A minibinder against a Swt1-like HEPN domain from Brachyspira aalborgi

The target was a Swt1-like HEPN domain-containing protein from Brachyspira aalborgi, and the sequence used may represent a single domain of it.

Target sequence: MSNKKQEKINIPKEYIDTLKKAKELYSNIFSFEIGLRLAIDKHLTEWIGKEWWNIRLSKDMPDIFKYAEEHKKQSSIINENEIDKSIHNIHFITIGHLSEIVKKYKETFIPEVFPNLHFFLGHIEYIIKIRNCCCHMHPNIDKEYIKTLKAETLILSKIINSKII

The starting design was an 87-residue minibinder.

Starting sequence: SGLTEIKAVESDDNSLHLFYDEDDDDGDFMILFSFKGVERAFEADPEGELIREFNGDPNNPMTDEERAVLARFLKIAKRAIKRHRAQ

Predicted structure:
């Protein structure tokens, strides 16, 4: 058999709309999470020092430190064309972990970056809830989740870009 | 993100950024309003009237001073919406 033809599953129209919404959702989340990780690293480097992860976080939040080491090790086992050793460990933890890091070091972030902790937690936790809801949801993603996600990520991204980046 | 900034207004410690949502079938706009460092996001209709605040904190409503600043910035935003729609 010399010809190779890609096998596709026929997807009903309502799932095609869901796929379009899922792509839009992912694009917003991906950009936000990268930006948040870079901003936290930059901010804590300036306030605590270049070794904030290896010296301070490793003592203060050992479970998060260990999680990143394990996730980074697992990525290296996949043997992809990525430079895992040069990538800061903050890129190997969850968005929930990022929220916990901001909370742990709130004295560096409040009020310098965010006006208060309640403000930050209220917005980031809503982003996390929408993300988790949509990752496990049925095929009909409510467009209100997408609109709300855009607003929430916009709020935090504008603050981060203004105050840290 | 599907959001395109079409206007920014800045005065003192306050700002308003107006965005058009390319993916919204209703043609609505998103507004990011900053008052003394505290951010709020609103949805606005095609006439520039506020529909709602996204994830508003009921324990931290806008003060009369904040509403007055927002009203002034909204006049500029409404003109920008009119220009955008004319294109």
């Amino acid at each position: 058999m010399s010809n190779k033809k890609q096998e596709k599953i026929n997807i009903p129209k309502e799932y095609i709309d869901t796929l379009k919404k899922a792509k839009e959702l992912y694009s917003n989340i991906f950009s936000f999470e990268i930006g948040l990780r870079l901003a936290i690293d930059k901010h804590l480097t300036e306030w605590i020092g270049k070794e904030w992860w290896n010296i301070r976080l490793s003592k203060d939040m050992p479970d998060i430190f260990k999680y990143a080491e394990e996730h980074k090790k697992q990525s290296s086992i996949i043997n992809e064309n990525e430079i895992d050793k040069s990538i800061h460990n903050i890129h190997f933890i969850t968005i929930g972990h990022l929220s916990e890091i901001v909370k742990k070091y709130k004295e560096t972030f409040i009020p310098e970056v965010f006006p208060n902790l309640h403000f930050f937690l209220g917005h980031i936790e809503y982003i996390i809830k929408i993300r988790n809801c949509c990752c496990h949801m049925h095929p009909n993603i409510d467009k209100e989740y997408i609109k709300t996600l855009k607003a929430e990520t916009l709020i935090l991204s504008k603050i981060i870009n203004s105050k840290i980046i | 993100s599907g959001l395109t900034e079409i206007k920014a207004v800045e005065s003192d410690d306050n700002s308003l950024h107006l965005f058009y949502d390319e993916d919204d079938d209703d043609g609505d706009f998103m507004i990011l309003f900053s008052f003394k460092g505290v951010e709020r996001a609103f949805e606005a209709d095609p006439e520039g009237e506020l529909i709602r605040e996204f994830n508003g904190d009921p324990n931290n409503p806008m003060t009369d001073e904040e509403r007055a600043v927002l009203a002034r910035f909204l006049k500029i935003a409404k003109r920008a919406i009119k220009r955008h729609r004319a294109q």

The site lay on the target's helices. It included a stretch rich in lysines (Lys143, Lys147, Lys150 and Lys158), interspersed with the nonpolar Ile146, Ala151, Leu154 and Ile155 and the acidic Glu144 and Glu152. Other helical segments contributed Glu24 and the region from His118 to Tyr126. The binder met this surface with β-strands and loops.

All structures, and every gain, loss or tie described here, were computed rather than measured. Each variant was made from the current lead, initially the starting design, and compared with it. Substituted residues always belong to the binder, and their contact partners to the target.

1. Leu3→Gln/Glu5→Gln altered the first strand, where Leu3 rested against the target's Lys150 and Glu5 formed a salt bridge with Lys158. The variant scored below the current lead. Gln3 only grazed Lys150 and Leu154, and Gln5 only grazed Lys158. Elsewhere, the binder's Asp23 and Met30 lost their contacts with Lys150, and its Asn55 lost a hydrogen bond to the target's Gly122. A lysine offers a hydrocarbon stem as well as a charge, and glutamine probably covered that stem less well than leucine, although the two substitutions could not be separated here.

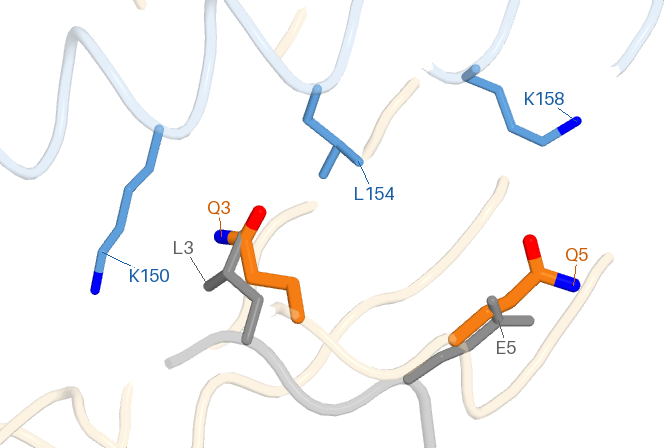
Leu3→Gln/Glu5→Gln beside the target's Lys150, Leu154 and Lys158, with old side chains in gray, new ones in orange and target residues in blue. Each close-up shows one of several predicted models, with close polar atoms joined by dashes; only those that persist from model to model count as bonds in the text.

2. Arg52→Trp replaced a fifth-strand residue that formed a salt bridge with the target's Glu144. Predicted affinity decreased sharply. The tryptophan made only marginal contact with Glu144, and the binder's Asn55 and Asp57 lost their hydrogen bonds to the target's Gly122 and His118. An indole cannot supply a countercharge to a carboxylate, and the exchange appeared to unsettle the adjoining loop as well.

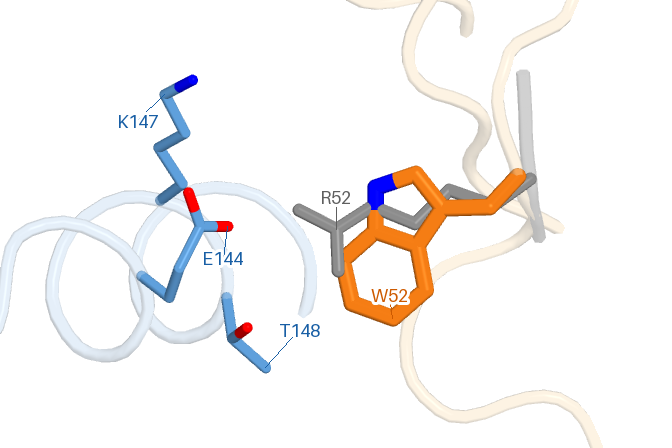
Arg52→Trp with the target's Glu144, Lys147 and Thr148.

3. Ser1→Met/Phe54→Tyr changed two loop residues. Ser1 made a backbone hydrogen bond to the target's Lys150, and Phe54 lay against Lys147, Thr148 and Ala151. The modelled interface deteriorated markedly. Met1 had no lasting contact with the target, while Tyr54 kept the same partners as phenylalanine. Either the lost terminal hydrogen bond or the cost of accommodating a hydroxyl group at position 54 could have been responsible.

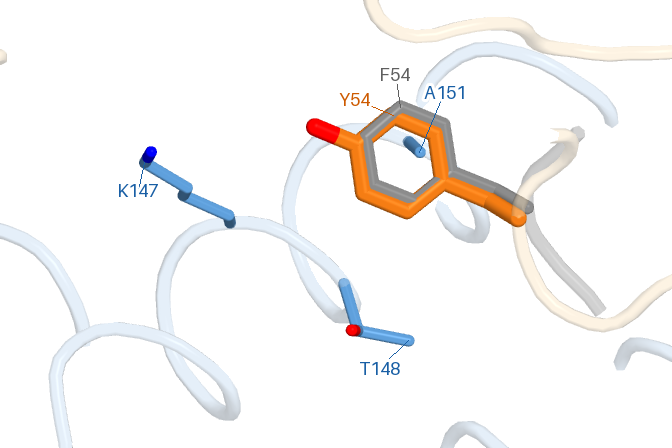
Phe54→Tyr with the target's Lys147, Thr148 and Ala151.

4. Asp26→Ser/Glu39→Ser removed two acidic side chains. Asp26, in a loop, paired with the target's Lys143, and Glu39, on the fourth strand, lay across Ile155 and Ile159. The combination was predicted to impair binding. The binder adopted a different pose, with Ser26 disengaged and Ser39 against the target's Tyr126. Serine has neither the charge to pair with lysine nor the length to cover two isoleucines, so either loss may have allowed the shift.

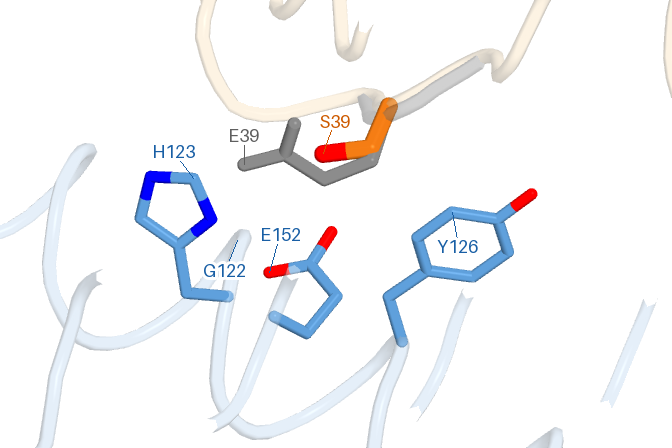
Glu39→Ser with the target's Gly122, His123, Tyr126 and Glu152, the earlier binder superimposed on the variant's pose.

5. Asp21→Val/Met30→Lys involved the second and third strands. Asp21 formed a salt bridge with the target's Lys150 while sitting near the similarly charged Glu24, and Met30 covered Lys150 and Ala151. The variant scored far below the current lead. It could not be placed reliably on the target, so no new contacts could be assigned. Removing a countercharge to Lys150 and introducing a positive charge beside it would both be expected to disfavor the original arrangement.

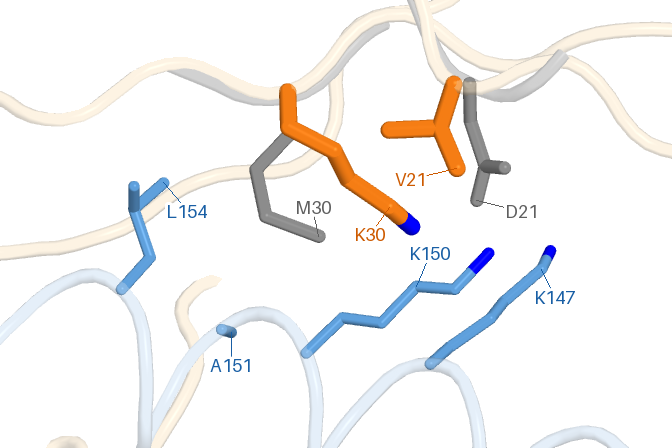
Asp21→Val/Met30→Lys superimposed on the earlier design's pose, with the target's Lys147, Lys150, Ala151 and Leu154.

6. Glu5→Ser changed only the first-strand residue that paired with the target's Lys158. Predicted affinity was essentially unchanged, and the current lead was retained. Ser5 made no persistent contact, while the binder's Ala41 gained one with the target's Ala151. The salt bridge therefore seemed dispensable, as ion pairs exposed to water often are. This cast more suspicion on Leu3→Gln in variant 1, without isolating its effect.

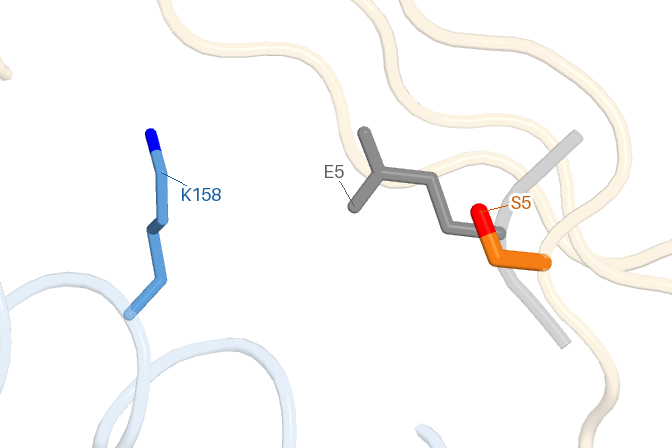
Glu5→Ser with the target's Lys158.

7. Asp23→Phe/Asp45→Thr replaced two loop aspartates. Asp23 formed a salt bridge with the target's Lys150 but also pressed against the negatively charged Glu24, whereas Asp45 had no regular partner on the target. The modelled interface improved, and the variant became the current lead with both substitutions. Phe23 stayed against Glu24, and Thr45 remained out of contact. Relief of the repulsion between carboxylates may have outweighed the lost salt bridge, although an indirect contribution from Thr45 could not be excluded.

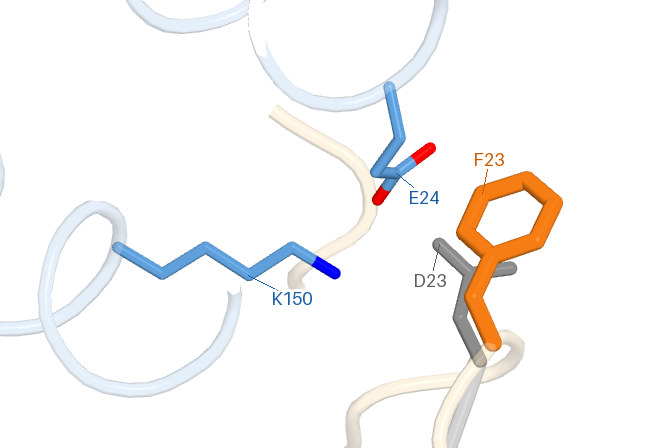
Asp23→Phe with the target's Glu24 and Lys150.

8. Arg52→Asp/Asn55→Tyr altered the fifth strand and the loop after it. Arg52 paired with the target's Glu144 and lay near the positive Lys147. Asn55 hydrogen-bonded to Glu152 and the backbone of Gly122, and also contacted Tyr126. Binding was predicted to be severely impaired, and no dependable binding geometry emerged. In the earlier pose, aspartate would have faced Glu144 with the same charge, and tyrosine would probably have been too large to reproduce the asparagine's hydrogen bonds. Either might have been enough.

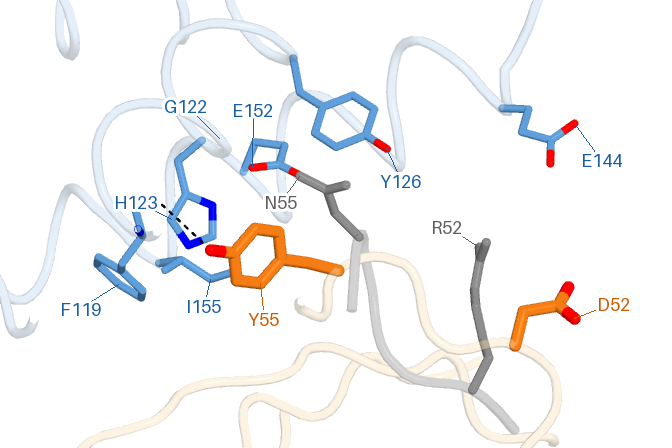
Arg52→Asp/Asn55→Tyr with the target's Phe119, Gly122, His123, Tyr126, Glu144, Glu152 and Ile155.

9. Leu3→Glu/Arg40→Met replaced the leucine resting against the target's Lys150 and a fourth-strand arginine that only brushed Ile155. Predicted affinity decreased substantially. Glu3 formed no stable contact despite the nearby lysine, and Met40 remained as peripheral as the arginine. Together with variant 1, this suggested that position 3 served through nonpolar packing, although both polar replacements had come with a second substitution.

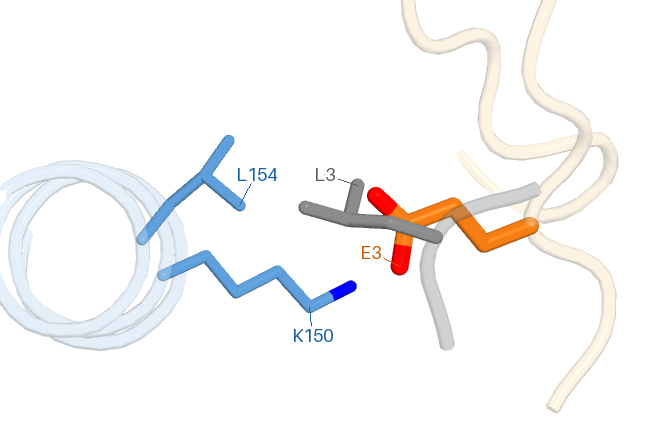
Leu3→Glu with the target's Lys150 and Leu154.

10. Phe23→Asp/Phe54→Tyr restored the original residue at position 23, where phenylalanine lay against the target's Glu24, and added a hydroxyl to the ring that contacted Lys147, Thr148 and Ala151. The variant scored well below the current lead. Asp23 again placed its charge beside Glu24, this time without the salt bridge to Lys150. Tyr54 kept the ring's three partners, and the binder's His17 gained a contact with the target's Lys158. Renewed repulsion was a plausible cause, but Tyr54 had now appeared in two large losses and was also suspect, though its contacts did not show why.

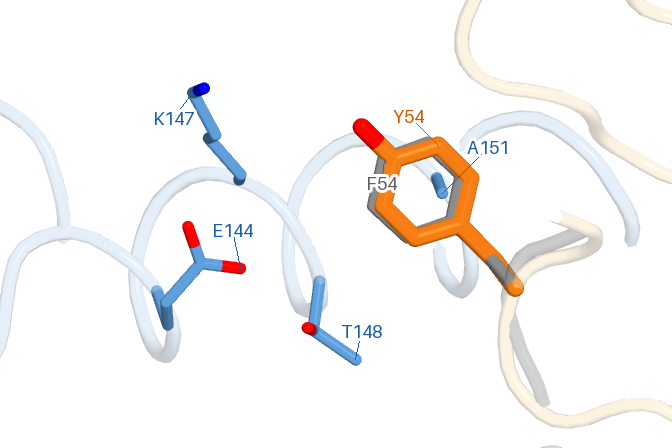
Phe54→Tyr with the target's Glu144, Lys147, Thr148 and Ala151.

11. Phe54→Leu/Asn55→Ile placed aliphatic side chains at adjacent loop positions. Phe54 had covered the target's Lys147, Thr148 and Ala151, and Asn55 had contacted Tyr126 and hydrogen-bonded to Gly122 and Glu152. The modelled interface deteriorated greatly. Leu54 only skimmed the ring's former partners. Ile55 lay against Ala151, Glu152 and Ile155 without the hydrogen bonds, and the binder's Ala41 lost contact with Ile155. Nonpolar character alone apparently could not replace the combination of a broad ring and a well-placed amide.

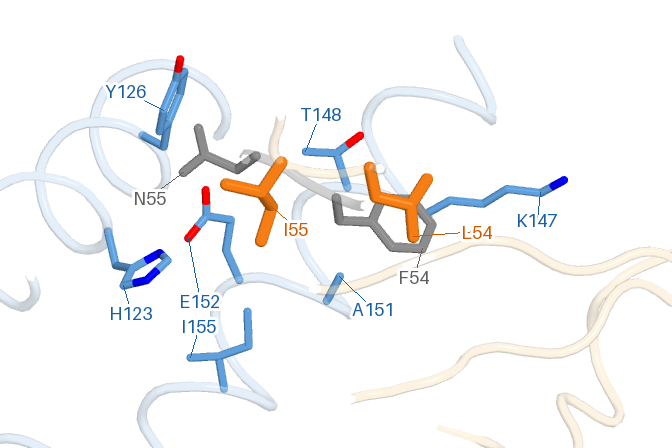
Phe54→Leu/Asn55→Ile with the target's His123, Tyr126, Lys147, Thr148, Ala151, Glu152 and Ile155.

12. Asp21→Pro/Asp57→Asn changed the strand aspartate that lay against the target's Lys150 and paired with it, along with a loop aspartate that only lightly touched His118 in the current lead. Predicted affinity fell steeply. Neither new residue held a contact with the target, and the binder's Phe23 moved from Glu24 to Ile146, Lys147 and Lys150. Proline removed the salt bridge and, lacking a backbone amide hydrogen, may also have distorted the strand.

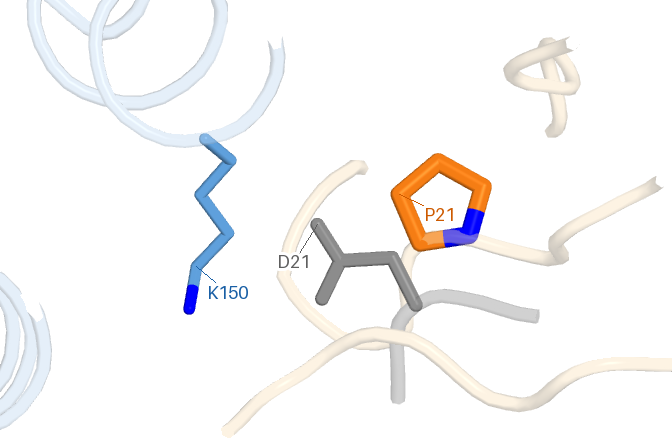
Asp21→Pro with the target's Lys150.

13. Asp57→Asn was next made alone, neutralizing the loop residue at the edge of the target's His118. The substitution was predicted to impair binding. Asn57 remained in marginal contact with the histidine, so the contacts offered little explanation, though a carboxylate may suit a histidine neighbor better than an amide does. The loss was smaller than in variant 12, implying that Pro21 had added a penalty there.

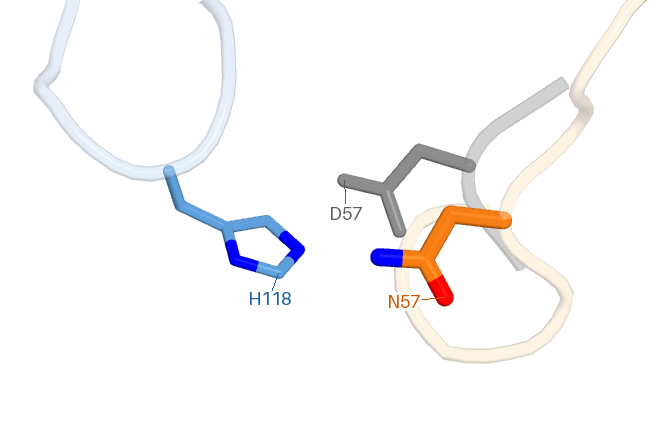
Asp57→Asn with the target's His118.

14. Asp24→Thr replaced a loop residue that formed a salt bridge with the target's Lys147. Predicted affinity increased, and this variant became the current lead. Thr24 settled against Lys143, while the binder's neighboring Phe23 gained contacts with the target's Lys20, Lys21 and Ile146. The binder's Asp26 and Asp28 now paired with Lys147. The benefit probably came from a loop arrangement that seated the aromatic ring more fully while leaving the lysine with other countercharges.

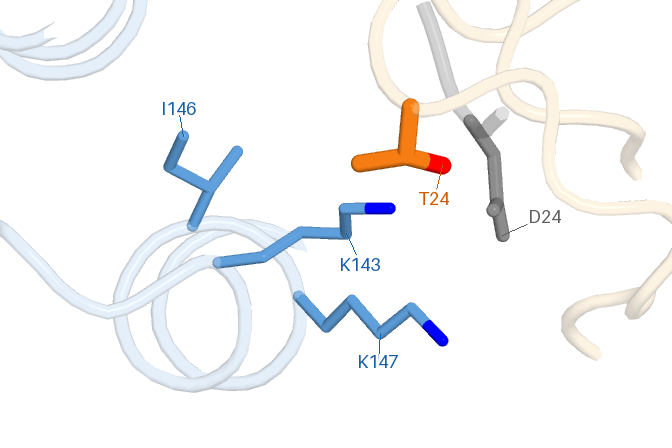
Asp24→Thr with the target's Lys143, Ile146 and Lys147.

15. Ser15→Ala/Asp21→Glu made two conservative changes in the second strand. Ser15 grazed the target's Lys158, and Asp21 lay against Lys150 and paired with it, close to Glu24. The variant scored far below the current lead. Ala15 had no consistent contact, while Glu21 preserved all the aspartate's interactions, including the unfavorable proximity to Glu24. These contacts did not account for so large a loss. The longer acid may have fitted poorly, or the serine may have helped to shape the binder.

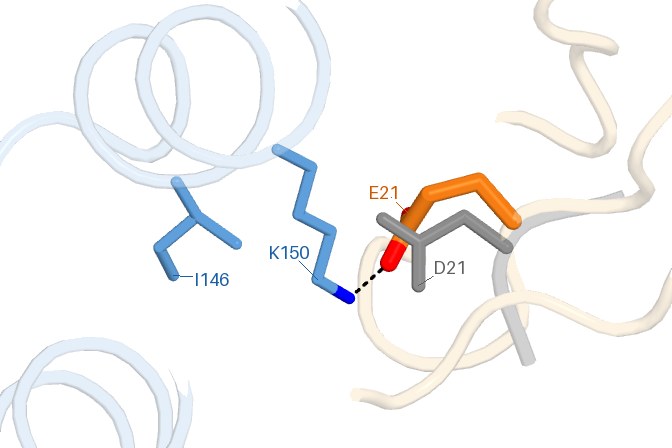
Asp21→Glu with the target's Ile146 and Lys150.

Variant 14 was the best design overall. It carried Asp23→Phe/Asp24→Thr/Asp45→Thr, scored far above the starting design and had a confidently predicted interface.

Final sequence: SGLTEIKAVESDDNSLHLFYDEFTDDGDFMILFSFKGVERAFEATPEGELIREFNGDPNNPMTDEERAVLARFLKIAKRAIKRHRAQ

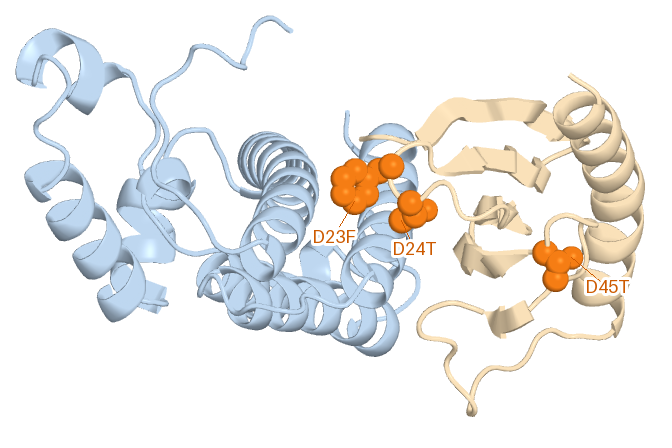
The final complex, with the target in pale blue, the binder in pale orange and the side chains that differ from the starting design as orange spheres.

For this target, the predictions favored nonpolar cover of the helical surface, including the lysine stems, combined with a few precisely placed polar groups. The binder's Leu3, Phe19, Met30, Leu32 and Ala41 covered the target's Lys150, Ala151, Leu154 and Ile155, and its long Glu39 reached across Ile155 and Ile159. Of these, Phe19, Leu32 and Ala41 were never varied. Phenylalanine was favored at binder position 54, over the target's Lys147, Thr148 and Ala151, and at position 23, against Lys20, Lys21, Glu24 and Ile146, with a small neutral threonine next to it at position 24.

Among the binder's polar residues, the predictions favored a positive Arg52 opposite the target's Glu144, a compact Asn55 amide hydrogen-bonded to Gly122 and Glu152, a short acidic Asp21 at Lys150, and Asp57 beside His118. Single substitutions supported Arg52, Asp57 and Thr24, whereas the other preferences rested on paired changes.

The changes to avoid, by the same predictions, were an acid at binder position 23 beside the target's Glu24, polar residues at position 3, lysine at position 30, proline at position 21, tyrosine or leucine at position 54, and loss of the charge at position 52 or the amide at position 55. Not every lysine contact needed to be a salt bridge: the one from the binder's Glu5 was expendable, and the one from its Asp24 was given up with a gain in predicted affinity.